# Designing a minibinder for a Prevotella SprT-like protein

The target is an SprT-like family protein from an unclassified Prevotella, possibly a single domain of it.

Target sequence: MNKITKEDIRVRYKEYNQLYFGNQLKYCKFSVQKMSWCEGMYTYKKEKDGIIEGRIWLTNDIDWTEETLREVIIHEMIHHYVKTIDRKWGGLFGHGRLFRRQCKRLKRDYGLTIRIHSRLPRINNK

Starting binder sequence: MKIFIDKKGKVKVYDDKKKVKVKRKKYYTKIKVGKATIIINKYDPEIMIENGNLDDIKFGFKEE

Backbone model:
Amino acid sequence: MNKITKEDIRVRYKEYNQLYFGNQLKYCKFSVQKMSWCEGMYTYKKEKDGIIEGRIWLTNDIDWTEETLREVIIHEMIHHYVKTIDRKWGGLFGHGRLFRRQCKRLKRDYGLTIRIHSRLPRINNK
Amino acid sequence: MKIFIDKKGKVKVYDDKKKVKVKRKKYYTKIKVGKATIIINKYDPEIMIENGNLDDIKFGFKEE
């Protein structure tokens, strides 16, 4: 499944929100773009009282499987949770204890392993 | 504003109308343009935008 669309992300976001996050995650935008830096990325707009808008980005130059889509999308959903529910912002701490707490919960409660530094094979091994 | 990120996470920023201040730290790059602050984490791909609009930013991800 190497030609994913925004709709592919949106459908899985809604499913995983219900299954794994108690339907607590707020509205999130989605983008698909070839990205050499990463397989998935989270961007967000911060205001004084909270996040106005989050966005999950997935690259379109890898051979996505259902398992890798789930892992990467949930990885970015954890960022969304930390920023919108835990309300923890800023550079060095955006991926720290609060992120790992969600990883532990997901493994404990659902057997999901969410990796922090995963790299997937690129199409044509470029 | 255009932000280019290469495969190693090096950031280049261009804006035709506003002065751009870029601070490159070990774990993140901070960009200040007008009232906006943008923080790009190097090792966990995460971008924060403060006092700006994501739709006003074009991201390029270079392969070469």

All structures and binding outcomes here are computed predictions, not laboratory measurements.

## The binder strand alongside target Tyr42 to Lys46

Q: What does p.Ile47Leu/p.Ile49Leu/p.Glu50Asp/p.Leu54Val do to the starting binder?

A: Predicted affinity falls sharply, and no reliable complex emerges. In the parent sequence, Ile47 and Ile49 pair through their backbones with target Tyr42, Tyr44 and Lys46, Glu50 forms a salt bridge with that lysine, and Leu54 rests against target Arg55. Leucine favors strands less than isoleucine, which may matter, but no substitution is tested alone.

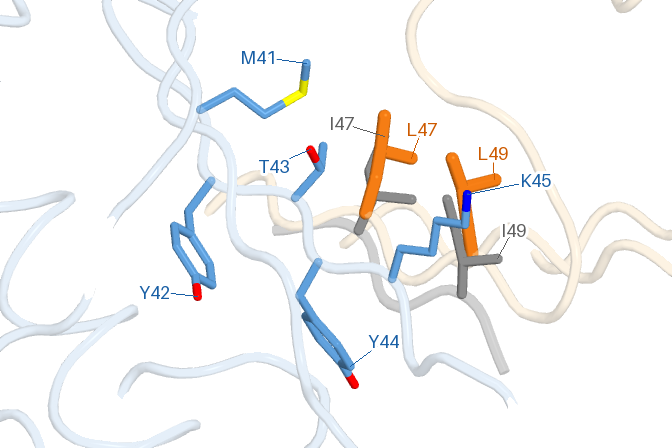
Binder p.Ile47Leu/p.Ile49Leu near target Met41 to Lys45, with old side chains gray, new ones orange and target residues blue. Only one of the repeated predictions is pictured each time, with dashes for its possible hydrogen bonds; only those that persist from model to model count as bonds in the text.

Q: How does p.Asp6Ser/p.Glu46Asp/p.Ile49Gln/p.Phe61Val compare?

A: It is far inferior by the score, with no dependable placement. Binder Asp6 only grazes the target, but Glu46 pairs with target Lys83, Ile49 joins the strand pairing, and Phe61 lies against target Gln33, Met35, Trp37 and Met41. Shorter side chains at 46 and 61 could forfeit those contacts.

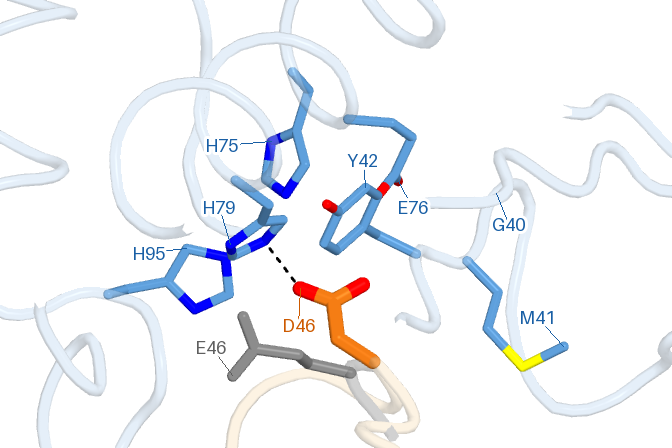
Binder p.Glu46Asp near target Tyr42, His75, His79 and His95.

Q: What follows from p.Glu46Lys/p.Lys62Arg?

A: A weaker binder is expected. Binder Lys46 lies against target Tyr42 and His79, giving up the salt bridge to target Lys83, which could now repel it. Binder position 62 also loses its backbone hydrogen bond to target Ser36, so either substitution may contribute.

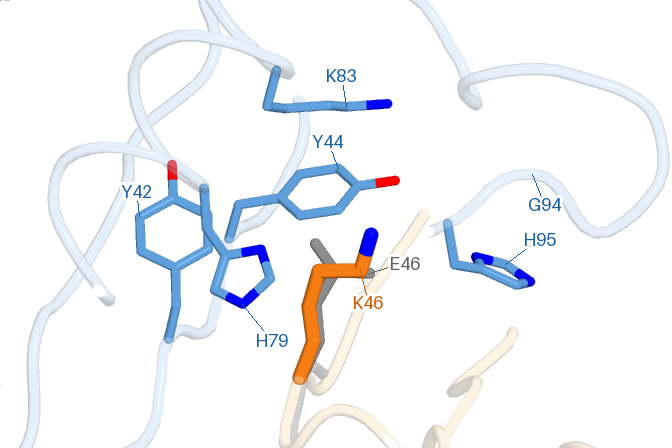
Binder p.Glu46Lys near target Tyr42, Tyr44, His79 and Lys83.

Q: What is the effect of p.Met48Asp?

A: Predicted affinity falls, and the binding mode becomes uncertain. Binder Met48 lies along target Tyr44 and Lys46. Aspartate is probably too short to cover them, and it is a poor strand former.

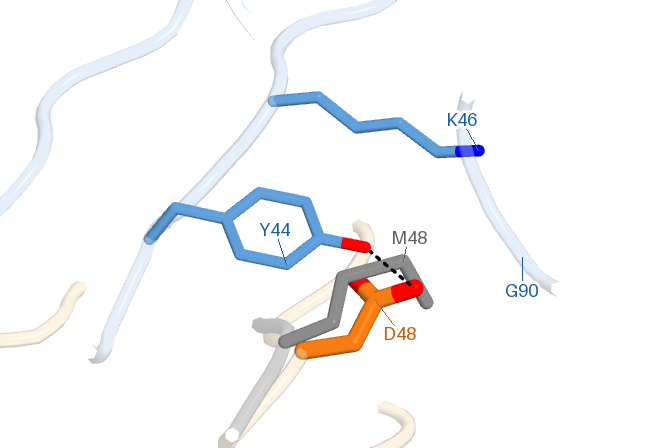
Binder p.Met48Asp near target Tyr44, Lys46 and Gly90.

Q: What about p.Met48Glu/p.Leu54Gln?

A: This candidate is superior by the score and becomes the parent sequence. Binder Glu48 keeps methionine's contacts and adds a hydrogen bond to target Tyr44, suggesting that aspartate's problem is not simply charge. Binder Gln54 leaves target Arg55 to hydrogen-bond with target Thr43 and the backbone of target Glu53. Either gain could be responsible.

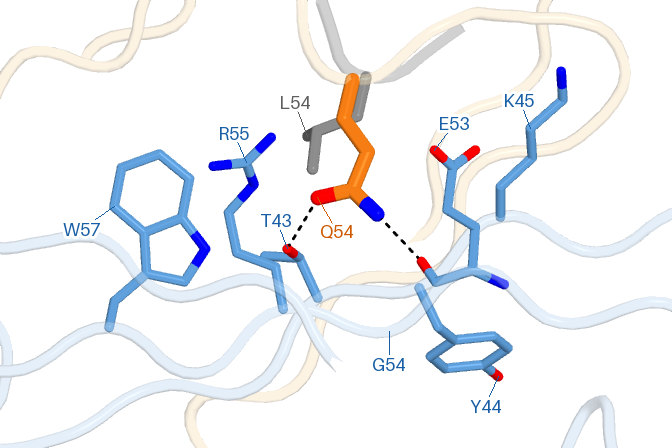
Binder p.Leu54Gln near target Thr43, Glu53 and Arg55.

## The central strand and its flanking contacts

Q: How does p.Phe59Glu fare?

A: It is expected to be a weaker binder. Binder Phe59 rests on target Trp57 and makes a backbone hydrogen bond to target Gln33, whereas glutamate merely brushes target Lys34 and Trp37. Binder Phe61 also loses target Gln33 and Met35, so the ring at 59 may steady its neighbor.

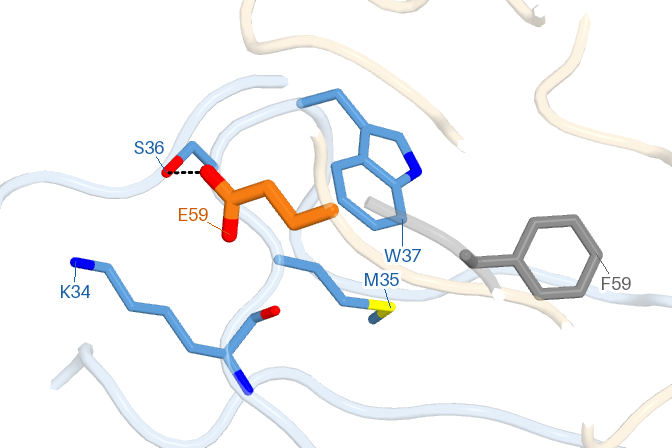
Binder p.Phe59Glu near target Lys34 to Trp37, with the old binder overlaid on the new pose.

Q: What happens with p.Ile47Tyr/p.Gln54His?

A: The candidate is much inferior by the score and has no trustworthy docked position. Tyrosine may crowd target Met41 and Thr43, where binder Ile47 sits, and histidine may not reproduce the hydrogen bonds of binder Gln54.

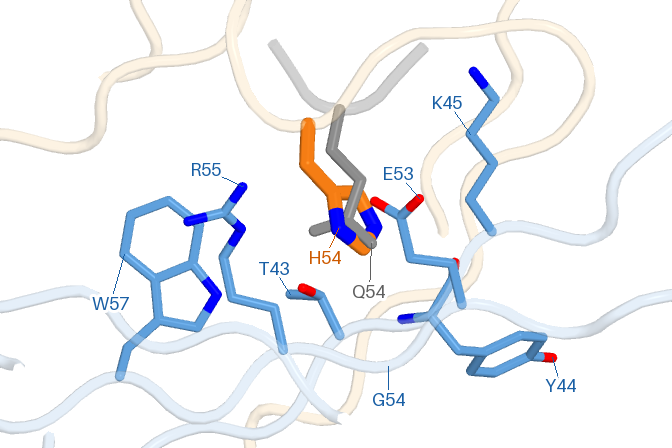
Binder p.Gln54His near target Thr43, Glu53 and Arg55.

Q: What does p.Gly52Asp do?

A: Predicted affinity drops steeply. Binder Gly52 only skims target Lys45, and aspartate finds no lasting partner. Binder Glu48 loses its packing on target Lys46 and binder Glu50 its salt bridge there, suggesting that the loop shifts and disturbs the adjoining strand.

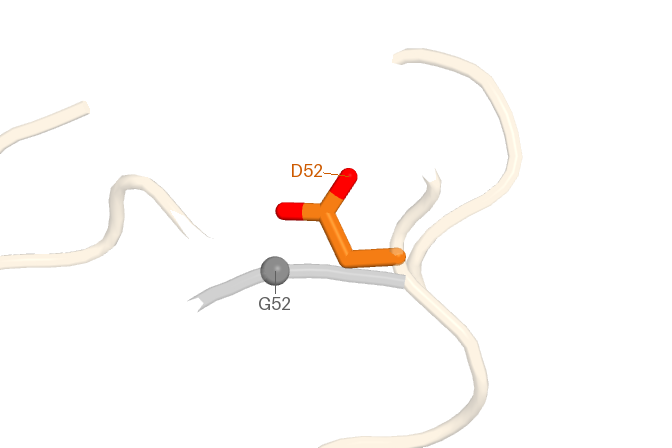
Binder p.Gly52Asp, with no target residue close enough to draw.

Q: How does p.Tyr27Asn/p.Asp44Asn compare?

A: It is inferior by the score. Binder Asp44 hydrogen-bonds to target His79 and His95, while asparagine keeps only His95. The histidines may prefer a carboxylate, although binder position 27 also loses its faint contact with target Leu92.

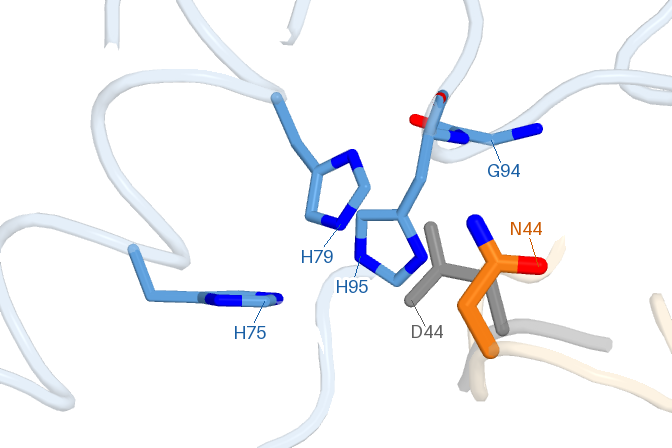
Binder p.Asp44Asn near target His75, His79 and His95.

Q: What is the result of p.Ile47Arg?

A: A much weaker binder is expected, with no convincing complex. Binder Ile47 nestles against target Met41 and Thr43 within the strand pairing. A long, charged side chain probably fits poorly where a compact, branched hydrophobe sits.

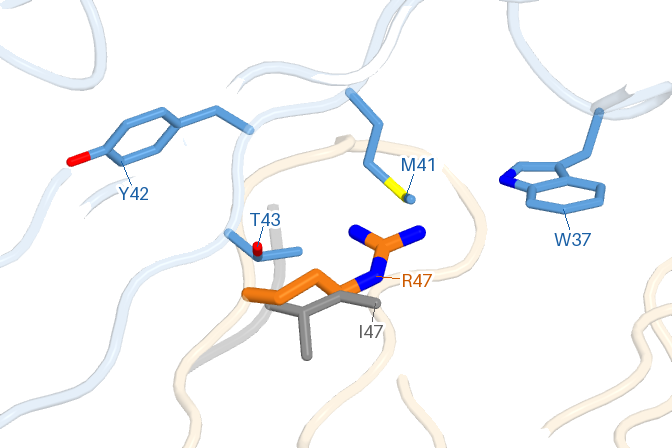
Binder p.Ile47Arg near target Trp37, Met41, Tyr42 and Thr43.

## Around target Trp37, Leu92 and His95

Q: What comes of p.Gly9Ala/p.Tyr28Gln/p.Pro45Leu/p.Glu50Asp?

A: Predicted affinity falls greatly, and the binder cannot be placed reliably. Binder Gly9 and Tyr28 have little target contact in this parent sequence. Pro45, however, lies against target Trp37, Cys38 and Met41, and Glu50 bridges to target Lys46. These are plausible trouble spots, but the cause is unresolved.

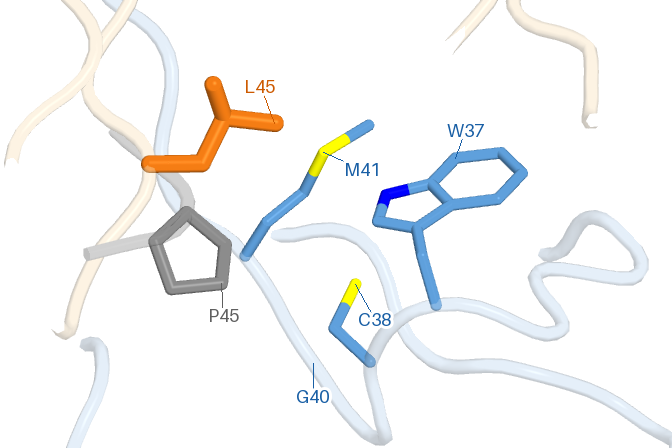
Binder p.Pro45Leu near target Trp37, Cys38 and Met41.

Q: And p.Pro45His?

A: It is expected to be a stronger binder and is carried forward. Histidine preserves proline's packing and backbone pairing with target Tyr42, and adds a hydrogen bond to the backbone of target Trp37. A ring that both packs and hydrogen-bonds seems to suit this spot.

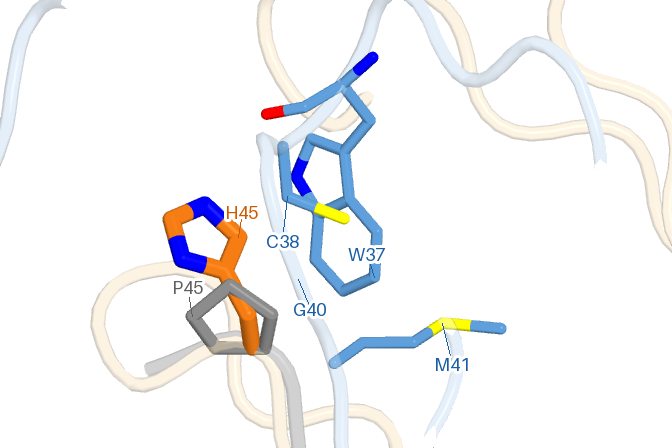
Binder p.Pro45His near target Trp37, Cys38 and Met41.

Q: What does p.Asp44Trp/p.Phe61Ile change?

A: The candidate is far inferior by the score. Binder Trp44 reaches target Ile116 and makes a backbone hydrogen bond to target His79, but loses aspartate's bonds to target Gly94 and His95. Binder Ile61 touches only target Ser36, abandoning the broad patch that phenylalanine covers. Both losses could matter.

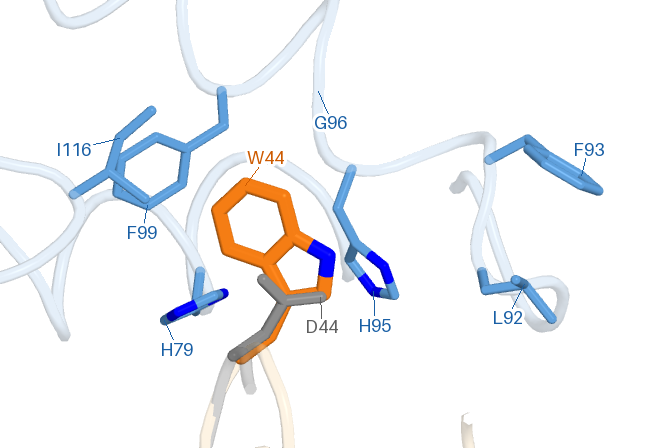
Binder p.Asp44Trp near target His79, His95 and Ile116.

Q: How does p.Tyr27Met/p.Tyr28Leu fare?

A: Predicted affinity is essentially unchanged, and the parent sequence stays. Binder position 27 has no persistent contact either way, and Leu28 meets target Leu92 as tyrosine does. An aromatic ring appears unnecessary here.

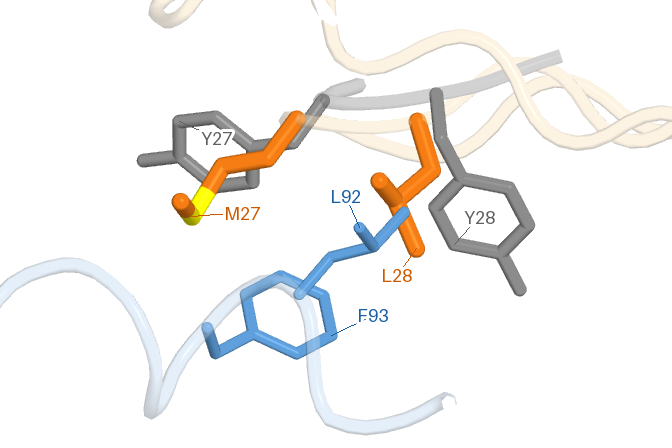
Binder p.Tyr27Met/p.Tyr28Leu near target Leu92 and Phe93.

## Around target Lys45, Lys46 and His79

Q: What is the effect of p.Gly52Ala?

A: Predicted affinity rises, and the substitution is kept. Like glycine, alanine only skims target Lys45, so the contacts do not explain the gain. A methyl group might steady the loop without the disturbance seen with aspartate.

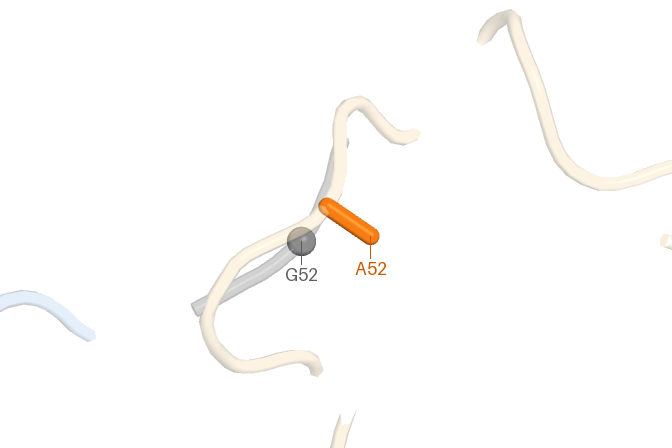
Binder p.Gly52Ala, with no target residue near enough to show.

Q: What follows from p.Glu46Asn/p.Glu48Gln/p.Asp55Asn/p.Phe61Pro?

A: A far weaker binder is expected, in a shifted pose. Binder positions 46 and 55 lose their salt bridges to target Lys83 and Arg55, and Gln48 holds target Tyr44 but not Lys46. Binder Pro61 makes no lasting contact and probably disrupts its strand. These effects cannot be separated.

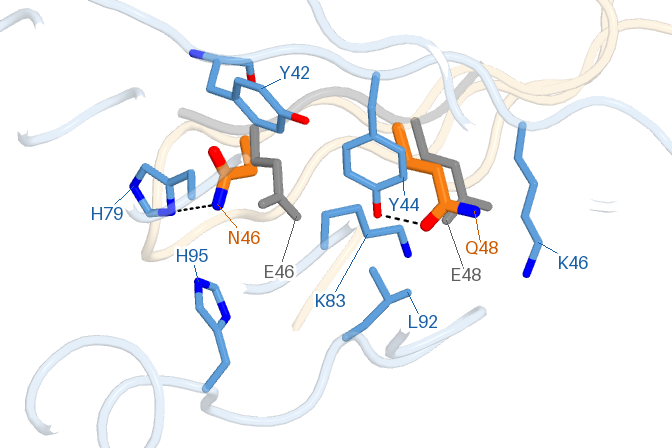
Binder p.Glu46Asn/p.Glu48Gln near target Tyr44, Lys46, His79 and Lys83.

Q: What does p.Glu50Ile do?

A: It is about level by the score and is not adopted. In this parent sequence, binder Glu50 touches target Lys46 without a salt bridge. Isoleucine loses that contact at no evident cost.

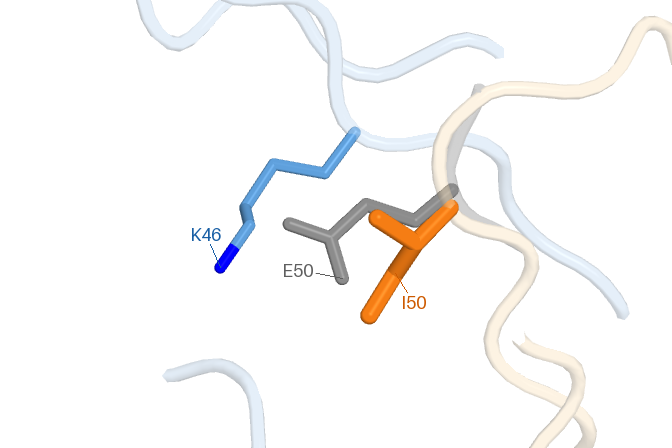
Binder p.Glu50Ile near target Lys46.

Q: How does p.Lys19Pro/p.Glu46Thr/p.Asn53Glu/p.Lys62Ile compare?

A: It is superior by the score and becomes the parent sequence. Binder Glu53 replaces a hydrogen bond to target Lys45 with a salt bridge, despite lying near target Glu53. Binder Thr46 keeps only packing on target His79, so the Lys83 salt bridge is dispensable in this combination. Binder Ile62 retains the backbone bond to target Ser36, and Pro19 has no steady contact. Threonine and isoleucine may help by favoring strands, but no single substitution can be credited.

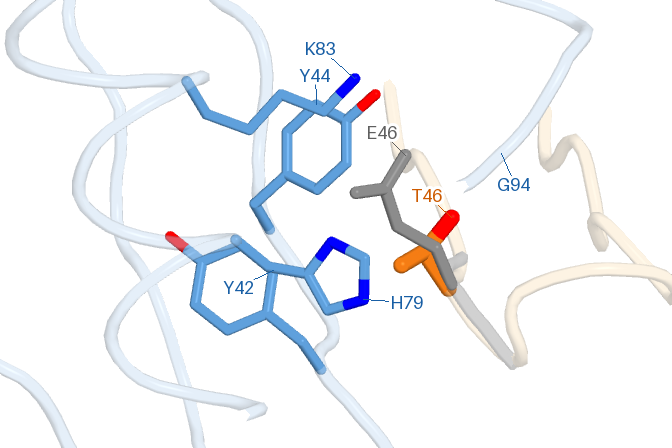
Binder p.Glu46Thr near target Tyr44, His79 and Lys83.

## What this target wants from a binder

That candidate is the best overall. It is far superior to the start by the score, and its interface is predicted with confidence.

Final binder sequence: MKIFIDKKGKVKVYDDKKPVKVKRKKYYTKIKVGKATIIINKYDHTIEIENAEQDDIKFGFIEE

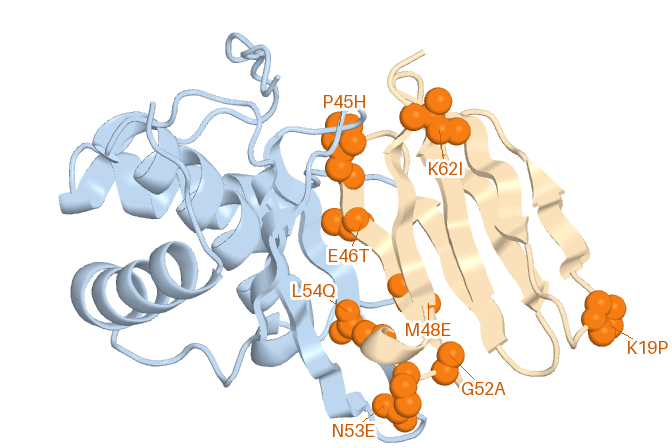
The final complex, with the target pale blue, the binder pale orange and side chains that differ from the start as orange spheres.

The predictions favor a binder strand, positions 45 to 49, paired with target Tyr42, Tyr44 and Lys46. It is best served by histidine at 45 to bond with the backbone of target Trp37, isoleucine at 47 against target Met41 and Thr43, and a longer side chain such as glutamate at 48. Binder Ile49 is never replaced successfully, though it is only tested in combinations.

Around that strand, the predictions favor binder Phe59 against target Trp57, Phe61 over target Met35, Trp37 and Met41, and Asp44 by target His79 and His95. The binder loop does well with alanine at 52 and, within combined substitutions, Glu53 facing target Lys45 and Gln54 bonding to target Thr43. Binder positions 27, 28 and 50 tolerate some change.

The clearest things to avoid in the binder are arginine at 47, aspartate at 48 or 52, and glutamate at 59. Lysine at 46 and replacements of Asp44 or Phe61 are also suspect, though that evidence comes only from combined substitutions.